Engineer: Which surface does this nanobody cover on its target, a bacterial RelE/ParE family toxin?

Target: MKPLRFVGSSLDDLRSMPATVRHALGIELMTVQYGGEPRDFKPMKAVGADAYEIRYRDIHGAFRVIYVARLADAVYVLHAFQKKTQKTPKSDIDLAARRYKSIGE

Starting nanobody: QVQLVESGGGLVQAGDSLRLACAASGITVSKLSIGWFRQAPGKEREYIARIDNVFDIPYYADSVKGRYTISRDNAKNTAYLQMNSLKPEDTANYYCAATTKIGFFTPNIKYDYWGQGTQVTVSS

A model of the two together, with the target as the first chain:
């Protein structure tokens, strides 16, 4: 099982989420740590090769975690955020892409 | 200074339930990964339960799985261990332990803060 590593503010952003959301996202990230696939996820090619987005929603709204699992040393959590109707996904994609590049340095 | 104080121990009959509390001070309990341990006389300390400080995912040792429930209440700055269907072999001194270390937990994580313990005695 690979460890999780949190890039930038991604850990603090996760910690700011409601407890039920953190628990649900944690189960999905645990699945990725064991080499499995989340229940609802999609590729994020604009972020980088082998980047993916976990998708979750409940009564608090829609939440996303962008991660990379291909590296042998860890599952990297690049960005965690709540998807809002007025918020453009480009800003979140761009942030995750910058963080993706930082894990190679 | 971080301190943990256990309470809620006592003498109960087999089959009873008991709820232990672990009151934290000097830090918010939401920043703590909390573990519960127990030690019977003449035996090694046994890790029994934990709840992590990022995802709130509980873990239980096989000896207590299905009977014990770990939780936390951030408003009261307290962690709890609900113990149901108690057996005489559950008789032990129970300790809460905590760490601020981040990561996905395994049973072997080292805990930085320890309470002094609360005694649970289960008579047949």
């Amino acid at each position: 099982m690979k460890p999780l590593r949190f890039v930038g503010s991604s850990l603090d952003d996760l910690r700011s989420m409601p407890a039920t959301v953190r628990h649900a996202l944690g189960i999905e990230l645990m699945t990725v740590q064991y080499g499995g696939e989340p229940r609802d996820f999609k590729p994020m090619k604009a972020v980088g090769a082998d980047a993916y987005e976990i998708r979750y929603r409940d009564i608090h709204g829609a939440f996303r975690v962008i991660y990379v699992a291909r590296l042998a040393d860890a599952v990297y959590v690049l960005h965690a955020f709540q998807k809002k109707t007025q918020k453009t996904p480009k800003s979140d994609i761009d942030l995750a892409a910058r963080r993706y590049k930082s894990i190679g340095e | 200074q971080v301190q943990l104080v256990e309470s809620g121990g006592g003498l109960v009959q087999a089959g009873d339930s008991l709820r232990l509390a672990c009151a934290a001070s000097g830090i918010t309990v939401s920043k703590l990964s909390i573990g519960w341990f127990r030690q019977a006389p003449g035996k090694e300390r046994e890790y029994i339960a934990r709840i992590d400080n990022v995802f709130d995912i509980p873990y239980y040792a096989d000896s207590v799985k299905g009977r014990y429930t770990i939780s936390r209440d951030n408003a009261k700055n307290t962690a709890y261990l609900q113990m149901n269907s108690l057996k005489p072999e559950d008789t032990a001194n129970y300790y809460c332990a905590a760490t601020t270390k981040i990561g996905f937990f395994t049973p072997n994580i080292k805990y930085d803060y320890w309470g002094q313990g609360t005694q649970v005695t289960v008579s047949s």

Analyst: A patch of helices, a strand and the N-terminal loop, reached by the binder's CDR2 and CDR3. Nanobody numbering is sequential. All structures and outcomes here are computed, not measured.

Engineer: What comes of substituting V to Y at position 54, D to R at 56 and I to V at 57?

Analyst: The predicted effect is negative, with no reliable pose. In CDR2, V54 packs on target L11, I57 lies along a helix, and D56 forms a salt bridge with target R22, which arginine would probably repel.

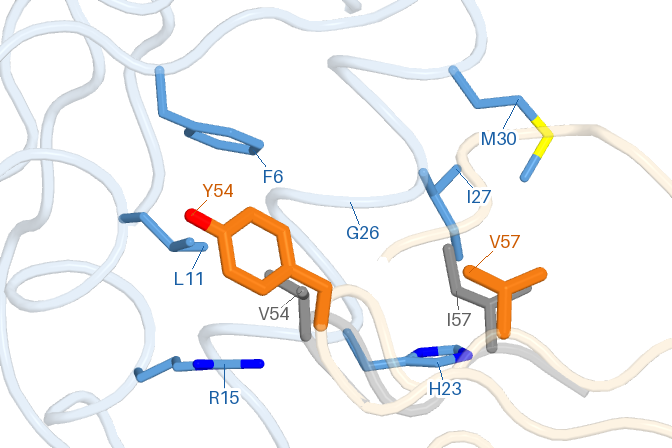
I57V and V54Y overlaid on the earlier pose near target L11 and I27, with old side chains gray, new ones orange and target residues blue. Here and below, any dashes link polar atoms that lie close in one sampled model; some don't hold up in repeat predictions, and the text doesn't count them.

Engineer: And V to D at 54 with F to E at 55?

Analyst: Negative in the prediction, and the placement is uncertain. F55 nestles among target L4, F6, R22, G26 and L29, a largely nonpolar site where burying an acid is probably costly.

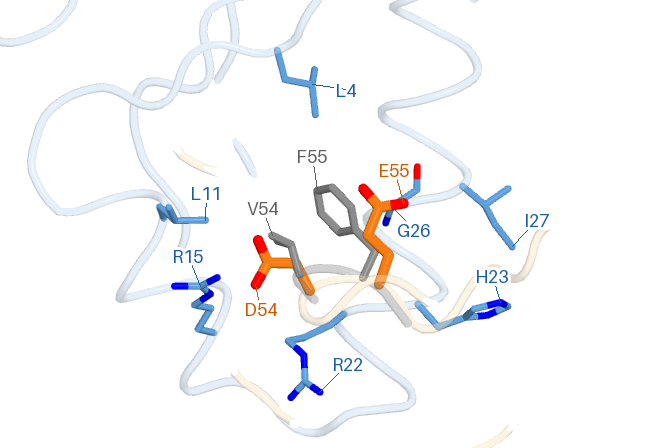
F55E and V54D on the earlier pose, near target L11 and R22.

Engineer: F to Y at 55 and F to A at 104?

Analyst: This step is predicted to be negative, without a dependable pose. Tyrosine adds a hydroxyl, while alanine removes the CDR3 ring resting on target M30 and Q33. Either could be responsible.

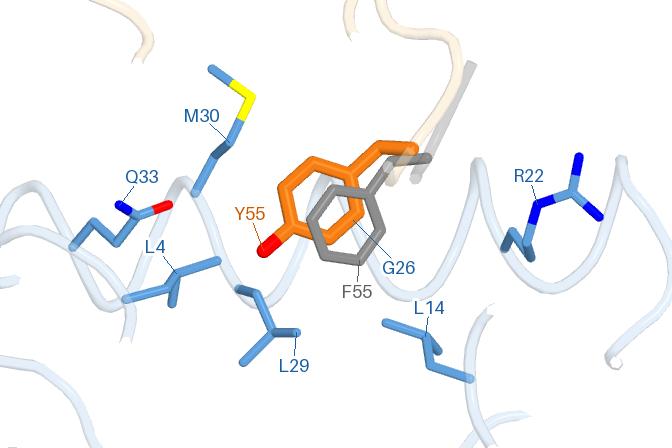
F55Y beside target L4, L14 and L29.

Engineer: K to I at 31, N to D at 53 and V to Y at 54?

Analyst: The modelled effect is negative and the pose unresolved. K31 in CDR1 and N53 in CDR2 only graze target R15. Y54 recurs from the first step, so it may be too bulky beside target L11.

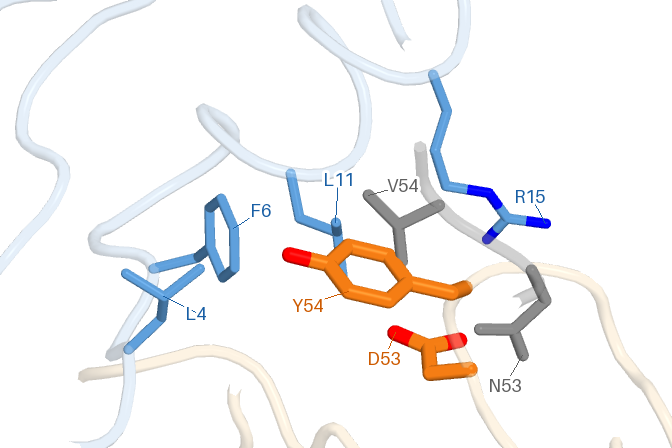
V54Y and N53D near target L11 and R15.

Engineer: F to S at 55 with I to Y at 57?

Analyst: Negative, the model says, with no trustworthy placement. Serine would leave the phenylalanine's site mostly empty, and tyrosine may crowd target H23, G26 and I27, where I57 sits.

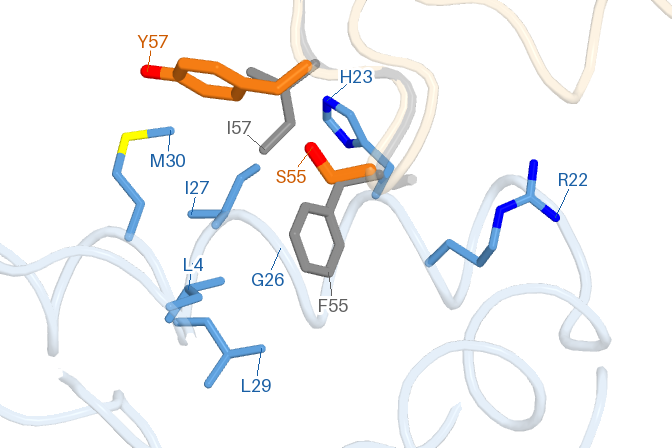
F55S and I57Y on the earlier pose, near target G26 and I27.

Engineer: F to L at 55 and F to V at 104?

Analyst: The predicted effect is negative, and the pose is in doubt. Both side chains stay hydrophobic but shrink, suggesting that nonpolar character alone is insufficient.

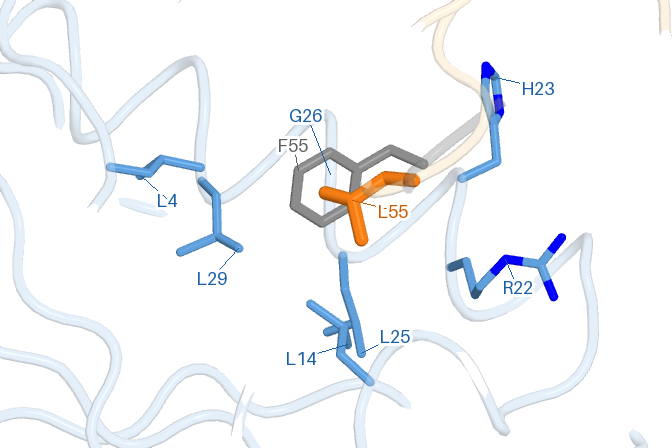
F55L near target R22, G26 and L29.

Engineer: I to M at 102 and F to Y at 104?

Analyst: The prediction is about neutral, though the pose is unreliable. I102 in CDR3 touches target L11, and methionine and tyrosine may be similar enough to substitute. The parent sequence remains the starting one.

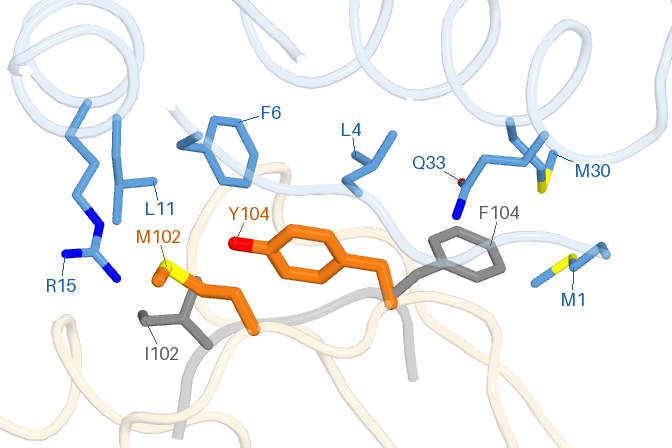
F104Y and I102M near target Q33 and L11.

Engineer: V to I at 54 and I to V at 57?

Analyst: The predicted effect is strongly positive, making this the parent sequence. I54 retains the packing on target L11 and the backbone hydrogen bond to R22. V57 keeps target G26 and I27, trading H23 for M30. Binder F105 and T106 gain target L4 and P3, while D56 loses its salt bridge and F104 leaves target Q33. The paired size changes may improve the fit, but neither is isolated.

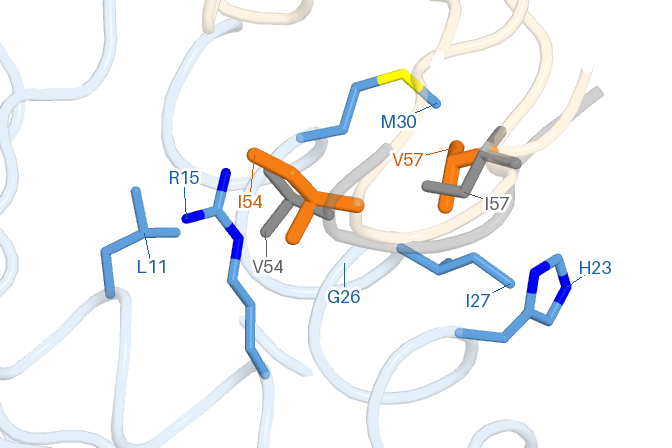
I57V and V54I near target I27, M30 and L11.

Engineer: D to Q at 56, Y to L at 59 and I to L at 102?

Analyst: Essentially no change is predicted, so the parent sequence stays. Position 56 still hydrogen-bonds to target H23 through backbone, 59 in CDR2 still touches target Y34, and 102 still meets target L11.

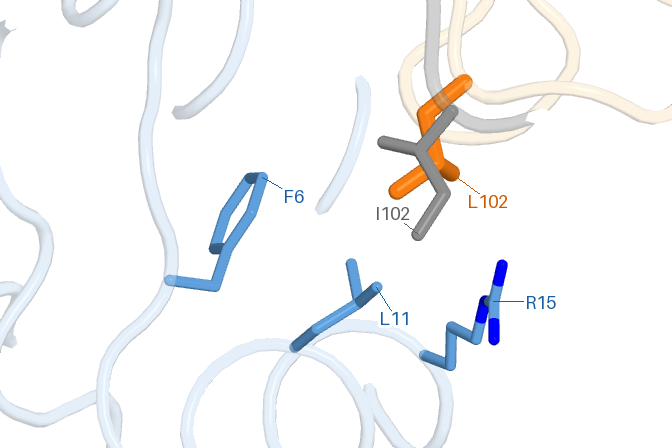
I102L beside target L11.

Engineer: D to S at 56, V to H at 57 and I to V at 102?

Analyst: A large negative effect is predicted, with no settled pose. Histidine is larger and more polar than valine, so it may fit poorly against target G26, I27 and M30, though the other substitutions could contribute.

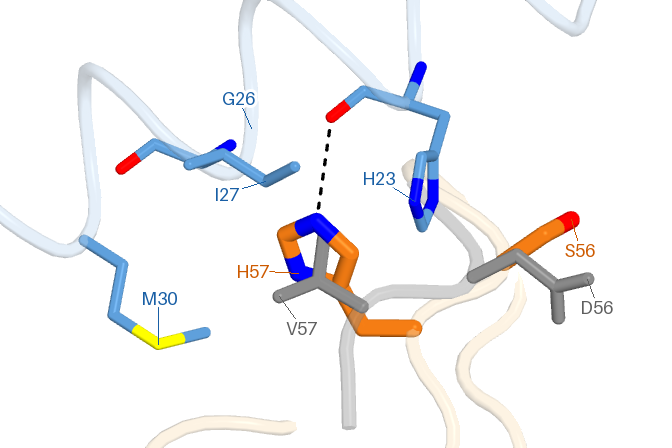
V57H and D56S near target H23, I27 and M30.

Engineer: I to F at 34, G to H at 103 and F to D at 105?

Analyst: Positive in the model, and all are carried forward. Positions 34 in CDR1 and 103 in CDR3 make no lasting contact before or after. Position 105 gives up target L4, F6 and Q33, including a backbone bond with L4, and takes over target P3 from T106. Binder F104 now packs on target L4 and F6 and gains a backbone hydrogen bond to Q33. The loop apparently shifts, letting one ring replace another.

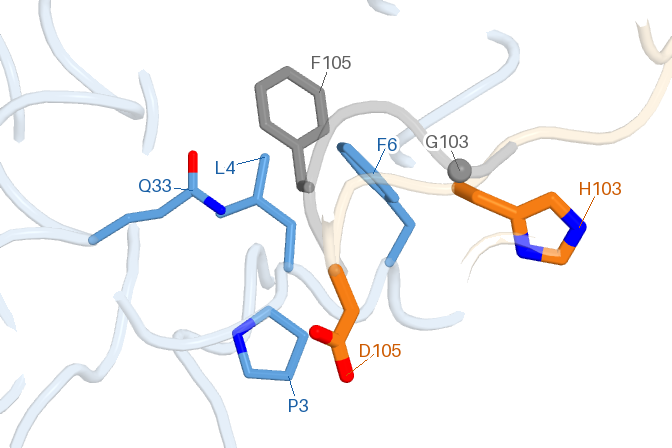
F105D and G103H near target P3, L4 and F6.

Engineer: D to M at 105 and T to M at 106?

Analyst: The computed effect is negative. Position 105 moves from target P3 to M30, position 106 from target M1 to P3, and binder F104 loses target F6. The methionines may pull the loop out of register.

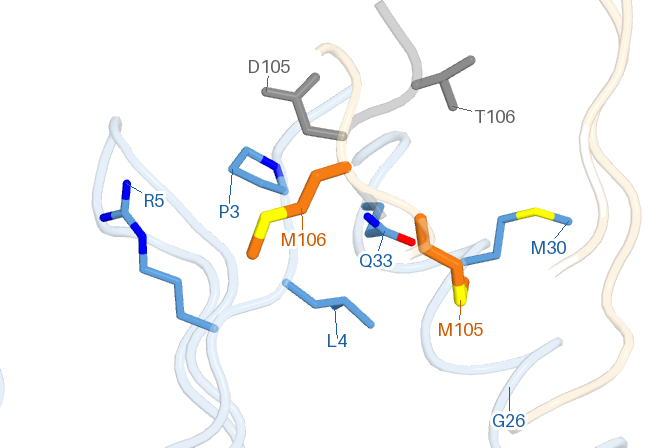
D105M and T106M near target P3 and M30, with the old binder laid onto the new pose.

Engineer: I to D at 102 and T to P at 106?

Analyst: This step comes out positive in the prediction and becomes the parent sequence. Position 102 releases target L11 and 106 releases target M1, with no steady replacements. Contacts don't explain the gain, although proline might stiffen CDR3.

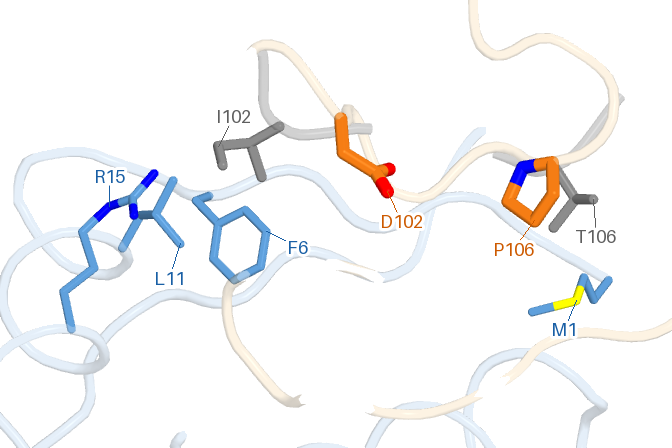
I102D and T106P near target L11 and M1.

Engineer: F to L at 55 and Y to L at 59?

Analyst: The predicted effect is strongly negative. L55 keeps target L14, R22 and G26 but loses F6, L29 and the backbone bond to H23. L59 adds target M30 and Y34 to M1. Since L59 also appears in a neutral step, the missing ring at 55 is the likelier cause.

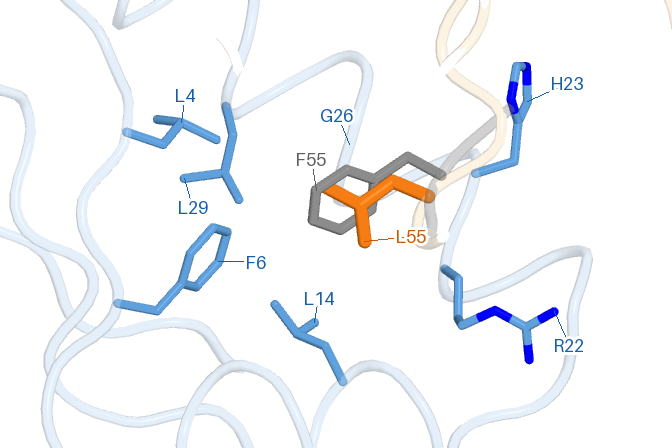
F55L among target F6, L14, R22 and L29.

Engineer: V to N at 29 and N to D at 53?

Analyst: The model gives a positive effect, and both enter the parent sequence. Neither 29 in CDR1 nor 53 in CDR2 touches the target steadily, before or after, so the reason is unclear.

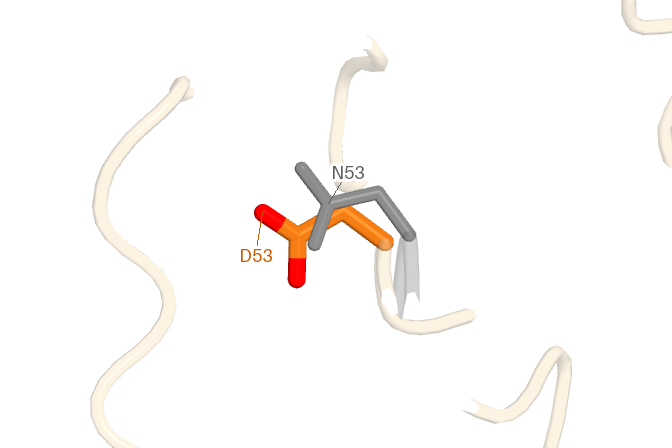
N53D, with no target residue close enough to draw.

Engineer: R to Q at 50 and D to H at 105?

Analyst: Negative, by prediction. Position 50 in CDR2 loses its faint touch on target M30, and H105 merely brushes target P3 and L4, where D105 packs on P3. Binder D53 gains a salt bridge with target R15, and Y59 gains target M30 and Q33, apparently without compensating.

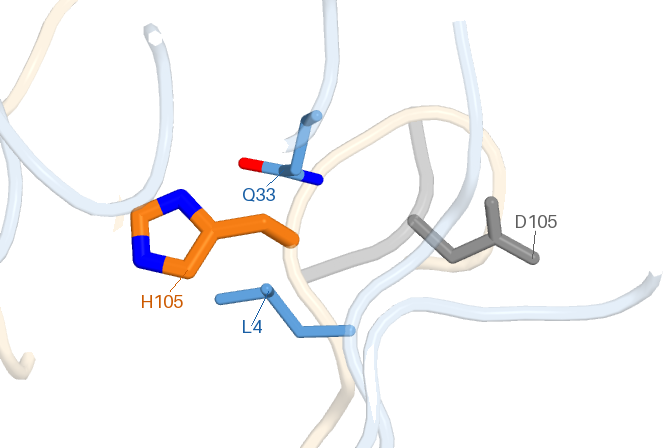
D105H near target L4 and Q33, with the old binder laid onto the new pose.

Engineer: Which design is best overall?

Analyst: The one completed by N29 and D53, predicted to be far better than the start, with a confident interface: QVQLVESGGGLVQAGDSLRLACAASGITNSKLSFGWFRQAPGKEREYIARIDDIFDVPYYADSVKGRYTISRDNAKNTAYLQMNSLKPEDTANYYCAATTKDHFDPPNIKYDYWGQGTQVTVSS

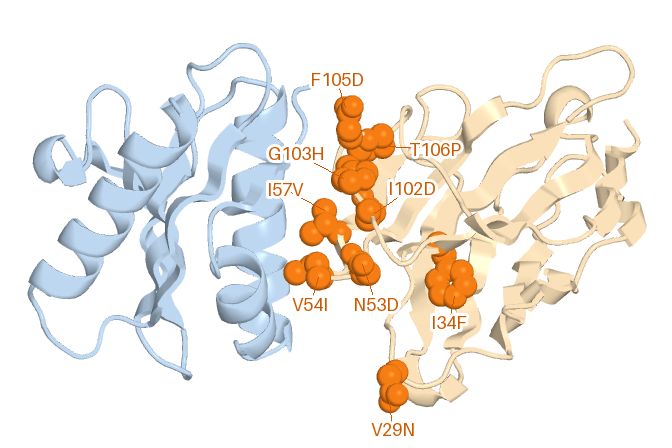
The final complex, with the target pale blue, the binder pale orange and side chains differing from the start as orange spheres.

Engineer: What does this target want from a binder?

Analyst: The predictions favor phenylalanine at binder position 55, against target F6, L14, R22, G26 and L29. Branched aliphatic side chains flank it: I54 on target L11 and R15, and V57 on target G26, I27 and M30. Backbone hydrogen bonds to target R22 and H23 support this loop, and the starting salt bridge appears dispensable. In CDR3, they favor an aromatic ring at 104 against target L4 and F6, with D105 and P106 beside target P3 and M1.

They disfavor designs that replace F55, put tyrosine or an acid at 54, place rings at 57, or put methionines at 105 and 106. These patterns all come from combined substitutions, so each position's share remains an inference.